# Designing an antibody Fv against a PemK/MazF family toxin

The target was a type II toxin-antitoxin system PemK/MazF family toxin from an Alphaproteobacteria bacterium.

Target sequence: MTEDLDSFEEAYAMAKLPPRLTGLPMAVWITPNEGFPHDVRVRVSRIPGGRGRWPDAASVAVRPQPREIATGSLTTADFAAVGRWIDLNRAVIVDYRDGSIDIDEVLQRLARLP

Starting Fv, with heavy (HC) and light (LC) chains each numbered sequentially: VH: QVQLVQSGAEVKKPGSSVKVSCKASGYNFDFYSIHWVRQAPGQGLEWIGYIDLQDGNTEYNQKFKDKATITADESTNTAYMELSSLRSEDTAVYYCARGNHRRFYWGQGTLVTVSS VL: DIQMTQSPSTLSASVGDRVTITCSASSSVRTVHWYQQKPGKAPKLLIYTNSKLESGVPARFSGSGSGTEFTLTISSLQPDDFATYYCHQSNYLPPTFGQGTKVEVK

Predicted complex (target, then binder):
């Protein structure tokens, strides 16, 4: 299994969502319709709060179900929270990646974790 | 509706500095990056750099890294660009732009004129 | 840096003409955006992500292309369309623009 290397240029392209919008303890990034070669994934900061940085982030596959790309990148609690958030928002995350919706519609449809 | 309103035109002497502001109004300031682009008289568009408004990270075109400093104030939804050690060839219109998936939505521009 | 080269640099045209502007990238990019700029005004987004029409932009504007070659087309030029047009890649840092194509009255 070979994972594509992420870059600052990919982070530049991605939409960053802070904890106040997601209900997660960390920032996450979602993939726009920009022709990225990998399937849809969520990048997840390993630093708590809204000031996470891309180089410190882990990748989580969105479908068919949440899965760490590199096992052990997140704590069990953080991965579980991200998994629940992905399950709530899978359609929105996929639609954004597919280009069916833009970021403004994402923000309207996005569900927070309780 | 997001709008970017820039500070007014500046006339500066060589060797001085200028700080241009870019106030965003409307939706989701901290989800977007603010980019700065210059256009010298009769010339094309040159990207200077950007700031990620959520974490304050900046990136600069190598050409401008010793000329420009980009900052932001989240509390006022305002980005700033300071140009230092001004020279006559720095005379240009300076635009801020909102980067929505890296396509740009532009402010009205700020003319900076550097002359003795 | 990825160089974006537009052709032609200047184009003389009449109202009603079909206008085609090309943009060539020095290496492959995923997406290109197109802007219209009139004297003394900020650039205005017309086409994004190669072919998507920005809201409020007339349907006579269209975009196509992939890889290194991209095209902006105005199917029937109108008086409001005399302006300078720029292509833009922002897939890779630094973002770069074409040198511009001025569309002027014949």

All structures and binding effects here were computed, and none was measured.

## CDR-H3 and the aromatic contacts

Step 1, HC p.Asn100Phe in CDR-H3, lowered predicted affinity. The asparagine had rested against target Ile103. Phenylalanine might seem a natural partner for isoleucine, but the mutant could not be placed reliably, so the cause remained unclear.

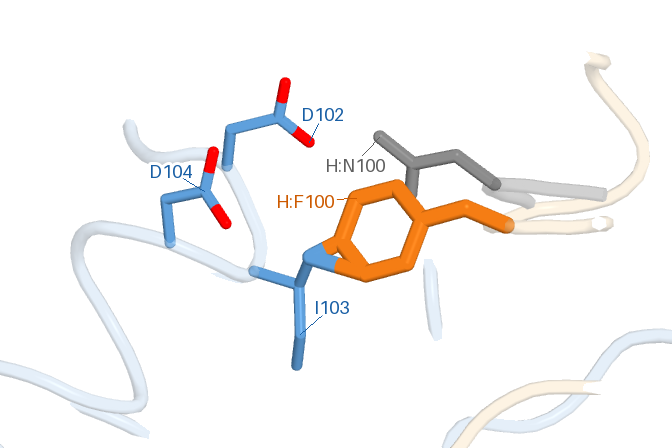
HC p.Asn100Phe near target Asp102, Ile103 and Asp104, with the old side chain gray, the new one orange and target residues blue. Throughout, dashed lines are the polar contacts of just the one model drawn; only those that persist from model to model count as bonds in the text.

In step 2, HC p.Arg102Met, in the same loop, left the score essentially unchanged. Arginine had lain against target Tyr12 and Ala13. Methionine kept only Ala13, and LC Tyr92 lost target Glu9. The positive charge appeared dispensable.

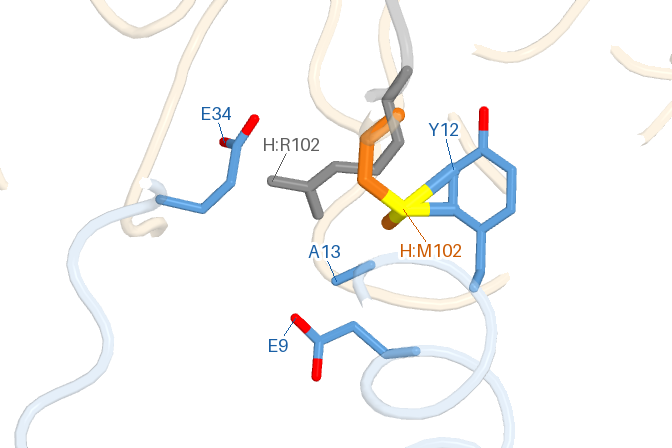
HC p.Arg102Met with target Glu9, Tyr12, Ala13 and Glu34.

Step 3, HC p.Phe31Ser + HC p.Tyr50Glu + LC p.Pro95Thr, was disfavored by the calculation. HC Phe31 in CDR-H1 had covered target Leu17, Leu21 and Leu107, while HC Tyr50 in CDR-H2 and, faintly, LC Pro95 in CDR-L3 had met target Tyr12. No dependable pose emerged. Losing two aromatic rings was a plausible cause, though no mutation was tested alone.

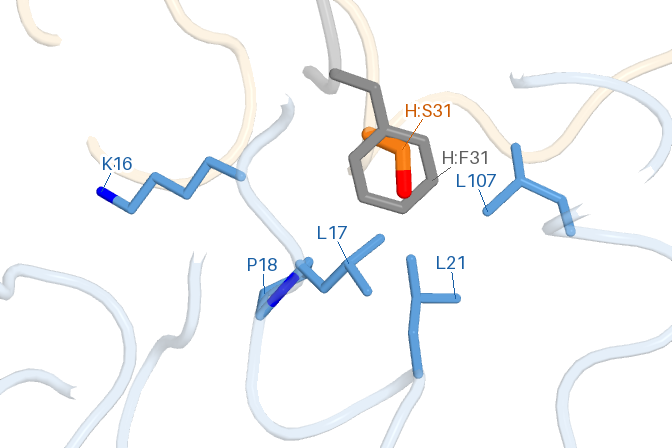
HC p.Phe31Ser with target Leu17, Leu21 and Leu107.

## CDR-H2 and the light-chain edge

Step 4, HC p.Asp55Glu in CDR-H2, gave a predicted gain and became the incumbent, the best design so far. Both acids formed a salt bridge with target Lys16, but the pose shifted. HC Asn28 gained hydrogen bonds to target Asp104, while HC Asp30 lost its bridge to target Arg20 and LC Thr31 its bond to target Glu34. The extra methylene may have let the Fv settle differently while keeping the charge pair.

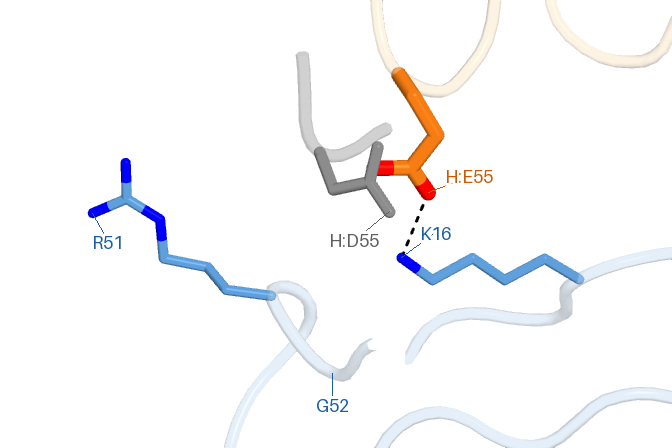
HC p.Asp55Glu with target Lys16, Arg51 and Gly52.

Step 5, HC p.Asp30Glu + HC p.His101Gly + LC p.Arg30Tyr + LC p.Pro95Phe, raised predicted affinity and was carried forward. The longer HC Glu30 in CDR-H1 restored the bridge to target Arg20, and HC Gly101, like the histidine before it, only grazed the target. In CDR-L1, LC Tyr30 gave up arginine's bond to the target Glu34 backbone but lay across Gly35, Phe36 and Pro37, a surface suited to a flat ring. LC Phe95 added packing against target Tyr12. The credit could not be divided.

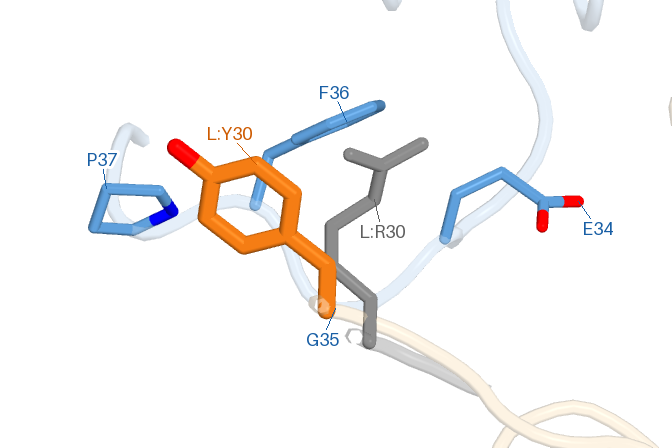
LC p.Arg30Tyr with target Glu34, Gly35, Phe36 and Pro37.

In step 6, LC p.Thr31Ser in CDR-L1 was superior by the score and was kept. Threonine had merely leaned on target Glu34, whereas serine hydrogen-bonded to its backbone and side chain. Dropping the methyl perhaps let the hydroxyl orient better in this setting.

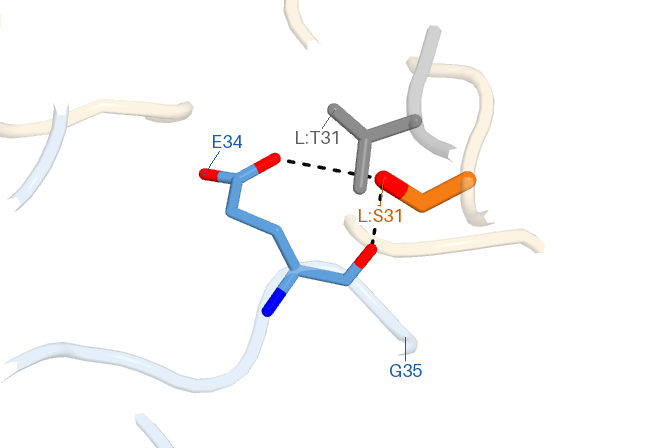
LC p.Thr31Ser with target Glu34 and Gly35.

## The target's Asp104 helix and Glu34 loop

Step 7, HC p.Asn28Thr + HC p.Asp52Asn + HC p.Arg102Gly, was predicted to stabilize the complex and became the incumbent. HC Thr28 in CDR-H1 preserved the bonds to target Asp104, and HC Asn52 in CDR-H2 brushed target Tyr12, where aspartate had made no steady contact. HC Gly102 replaced arginine's packing on target Glu34 with a backbone hydrogen bond, and HC Asn100 gained a bond to target Tyr96. Glycine may have let CDR-H3 fit more closely, but its effect was not isolated.

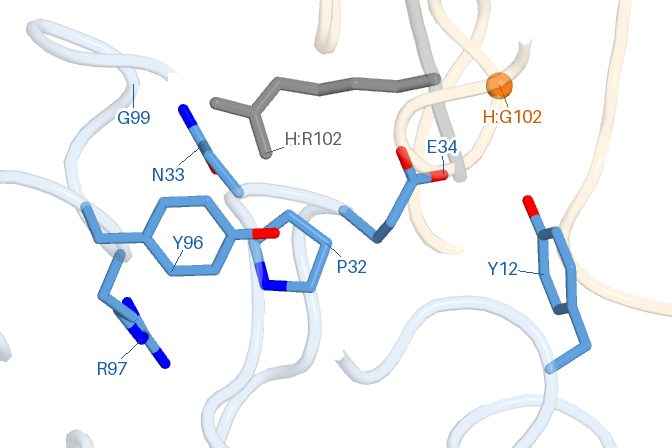
HC p.Arg102Gly with target Tyr12, Pro32, Glu34 and Tyr96.

Step 8, HC p.Phe31His, produced a large predicted loss. Phenylalanine had contacted target Leu21, Ile103 and Leu107. Histidine lost Leu21, and nearby HC Thr28 lost its hold on target Asp104 and Leu107. A smaller, polar ring probably suited this hydrophobic patch poorly and unsettled the loop around it.

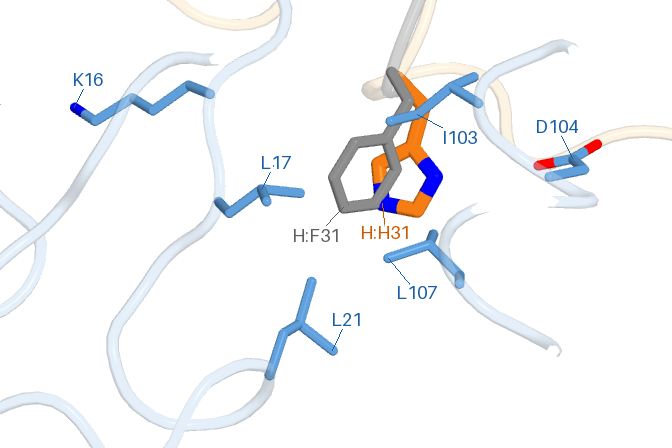
HC p.Phe31His with target Leu21, Ile103, Asp104 and Leu107.

Step 9, HC p.Gly102Arg + LC p.Tyr30Arg, restored two starting residues and was inferior by the score. HC Arg102 kept the backbone bond to target Glu34 and added a salt bridge to target Asp102. LC Arg30 regained the Glu34 backbone but lost target Pro37. Meanwhile, LC Ser31 and LC Ser90 lost bonds to Glu34, and LC Ser90 also lost target Tyr12. The new charge pairing apparently did not repay these losses.

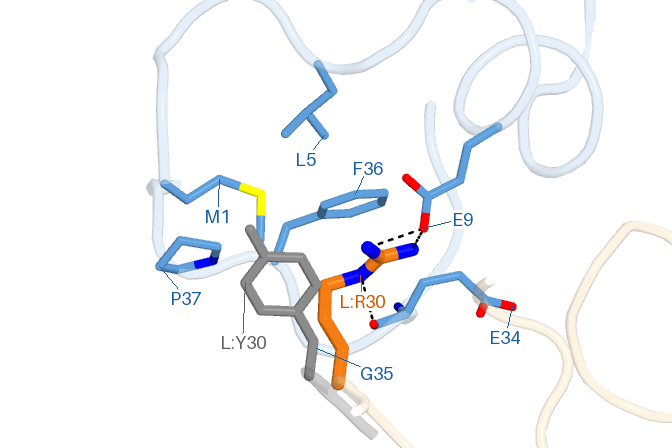
LC p.Tyr30Arg with target Glu34, Gly35, Phe36 and Pro37.

For step 10, HC p.Thr28Ser + LC p.Tyr48Phe, predicted affinity stayed about level, so the incumbent stood. Serine retained the bonds to target Asp104 without threonine's contact with Leu107. In the framework, LC Phe48 traded tyrosine's bond to the target Gly99 backbone for packing on Asn33 and Gly99. Both trims seemed tolerable, at least together.

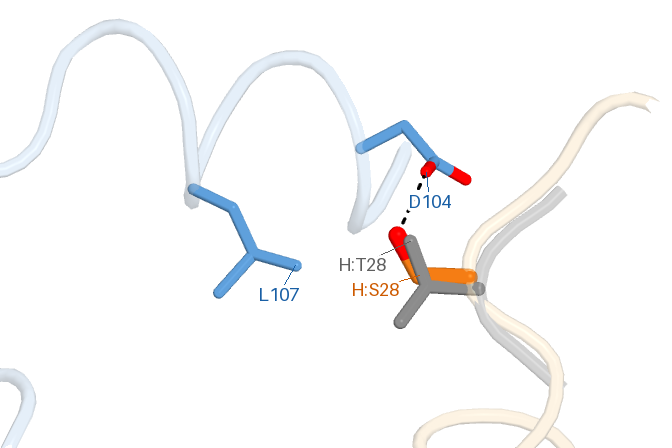
HC p.Thr28Ser with target Asp104 and Leu107.

## Around target Phe8, Tyr12 and Trp29

Step 11, LC p.Phe95Val, was neutral in the calculation and was not kept. Valine scarcely reached target Tyr12, which phenylalanine had packed against, but LC Leu93 picked up that contact and may have compensated.

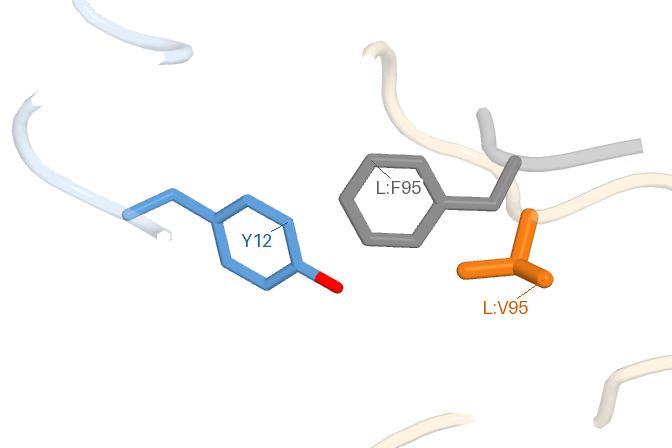
LC p.Phe95Val with target Tyr12.

Step 12, HC p.Glu59Leu in CDR-H2, likewise made no real difference to the score. Neither residue touched the target steadily, so the added hydrophobicity presumably had little to act on.

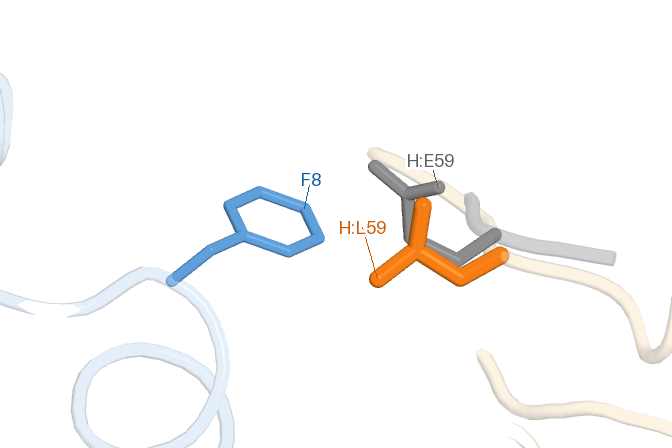
HC p.Glu59Leu with target Phe8.

Step 13, HC p.Glu55Thr, was predicted to destabilize the complex. In the incumbent, the glutamate hydrogen-bonded to target Trp29. Threonine, probably too short, made no lasting contact, and LC Ser90 lost its bond to target Tyr12.

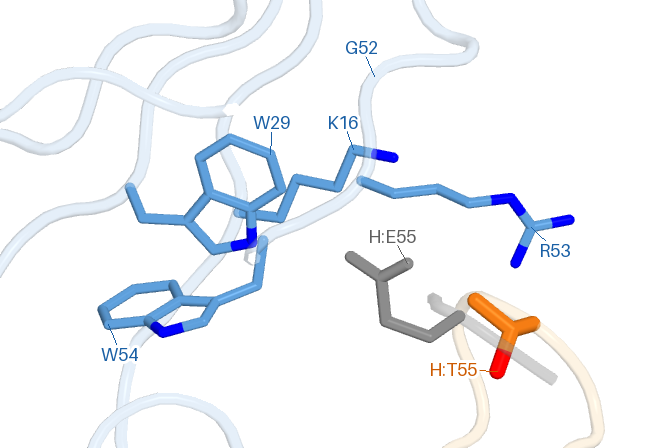
HC p.Glu55Thr with target Lys16, Trp29, Arg53 and Trp54.

Predicted affinity was also lower in step 14, HC p.Glu55Trp. The indole packed against target Ala11, but the Trp29 bond vanished, as did the LC Ser90 bond to Tyr12. Bulk apparently could not replace a carboxylate with the reach to accept a hydrogen bond.

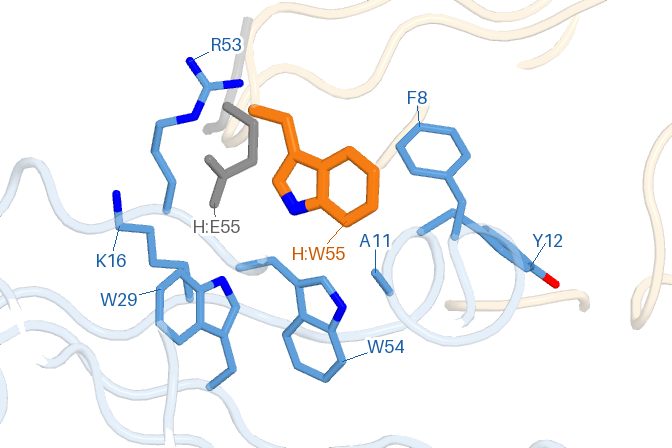
HC p.Glu55Trp with target Ala11, Tyr12, Lys16 and Trp29.

## The light chain and the target's Asn33 to Gly35 stretch

Step 15, LC p.Ser31Thr, scored about even with the incumbent, which stayed. Threonine kept serine's bond to the target Glu34 backbone and added one to Gly35, while other bonds came and went across the interface. Serine's earlier advantage therefore seemed to depend on its surroundings.

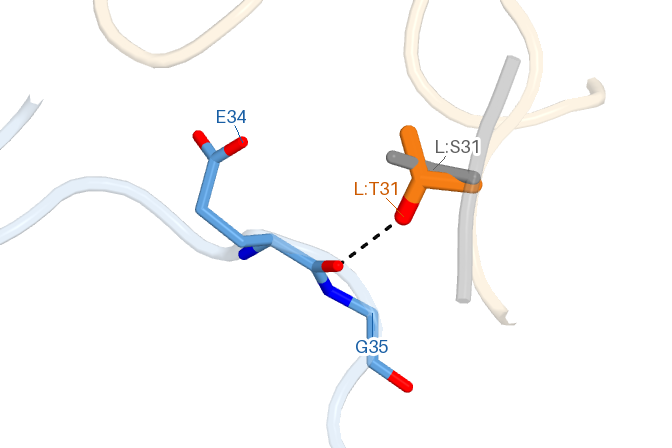
LC p.Ser31Thr with target Glu34 and Gly35.

Step 16, HC p.Glu55Gln + HC p.Gly101Trp + LC p.His33Arg + LC p.Leu93Ile, brought a predicted loss. HC Trp101 contacted target Ala13, Pro32, Glu34, Tyr96 and Gly99, where glycine had made only glancing contacts. LC Arg33 in CDR-L1 turned a hydrogen bond to Glu34 into a salt bridge, and LC Ile93 in CDR-L3 reached target Tyr12. However, HC Gln55 lacked the Trp29 bond, and the bonds from HC Gly102 to Glu34 and LC Ser90 to Tyr12 disappeared. These losses may have outweighed the added contacts, though no single mutation could be blamed.

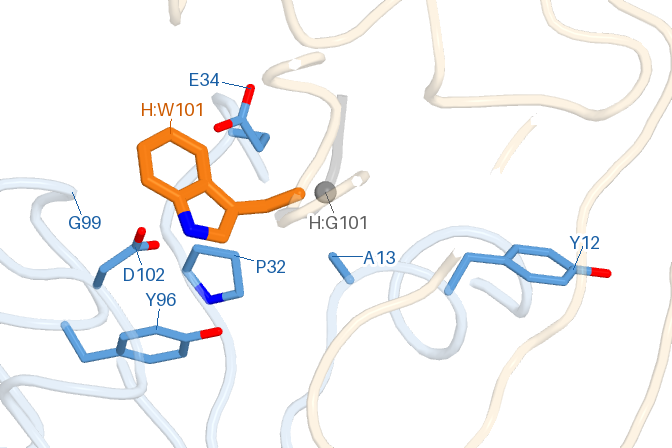
HC p.Gly101Trp with target Ala13, Pro32, Glu34, Tyr96 and Gly99.

Step 17, HC p.Ser33Thr + LC p.Thr49Val, was favored by the calculation and replaced the incumbent. HC Thr33 in CDR-H1 just reached target Tyr12, where serine had no steady contact, and HC Asn52 gained a bond to the Tyr12 backbone. LC Val49 in CDR-L2 surrendered threonine's bond to the target Asn33 backbone but packed against both Asn33 and Glu34. Each mutation added a methyl, and either might have tightened the fit.

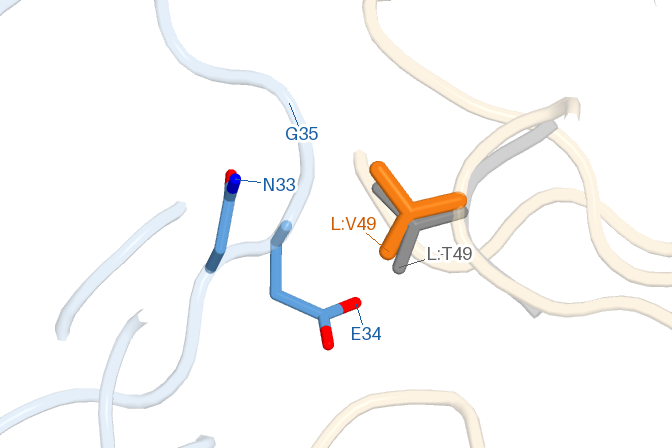
LC p.Thr49Val with target Asn33, Glu34 and Gly35.

Step 18, HC p.Thr28Pro + LC p.Ser90Tyr + LC p.Tyr92Met, lowered predicted affinity. Proline, lacking both a backbone NH and a hydroxyl, kept only packing against target Asp104 and Leu107. In CDR-L3, serine had bonded to target Tyr12 and Glu34, whereas LC Tyr90 bonded to the Tyr12 backbone, packed on Tyr12 and Ala13, and lost Glu34. LC Met92 only skimmed target Glu9, on which tyrosine had rested. HC Asn52 and HC Gly102 also lost their bonds to Tyr12, so several causes were possible.

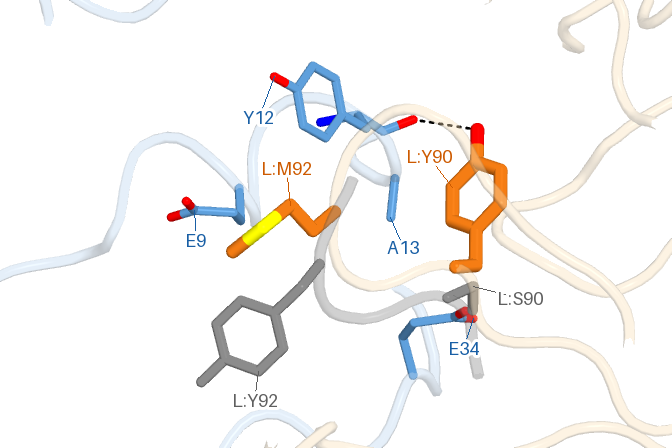
LC p.Ser90Tyr + LC p.Tyr92Met with target Glu9, Tyr12, Ala13 and Glu34.

## The whole interface

The best design came from step 17 and carried the mutations of steps 4, 5, 6, 7 and 17. Its predicted affinity was far higher than the starting Fv's, and its interface was modelled with confidence.

Final sequence: VH: QVQLVQSGAEVKKPGSSVKVSCKASGYTFEFYTIHWVRQAPGQGLEWIGYINLQEGNTEYNQKFKDKATITADESTNTAYMELSSLRSEDTAVYYCARGNGGRFYWGQGTLVTVSS VL: DIQMTQSPSTLSASVGDRVTITCSASSSVYSVHWYQQKPGKAPKLLIYVNSKLESGVPARFSGSGSGTEFTLTISSLQPDDFATYYCHQSNYLPFTFGQGTKVEVK

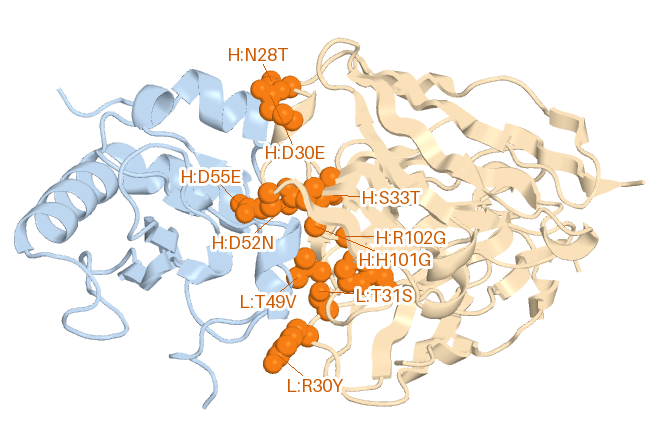
The final complex, with the target pale blue, the binder pale orange and side chains that differ from the start as orange spheres.

Most clearly, the predictions favored a hydrophobic ring at HC 31 against target Leu21, Ile103 and Leu107. Beside it, a small hydroxyl residue at HC 28 and HC Tyr32 bonded to target Asp104. At HC 55, they preferred glutamate, which reached target Trp29, to every alternative tried.

Around target Tyr12 and Glu34, the favored designs combined packing from HC His35 and HC Tyr50 with hydrogen bonds from small residues, notably HC Gly102, LC Ser31 and LC Ser90. They also placed LC Tyr30 across target Gly35 to Pro37 and LC Val49 against Asn33 and Glu34, although these two were supported only by combined mutations. HC 59 and LC 95 tolerated the aliphatic residues tried.

The calculations argued against a polar residue at HC 31, phenylalanine at HC 100, and combinations that added bulk or salt bridges at the expense of the hydrogen bonds to target Tyr12, Glu34 and Asp104.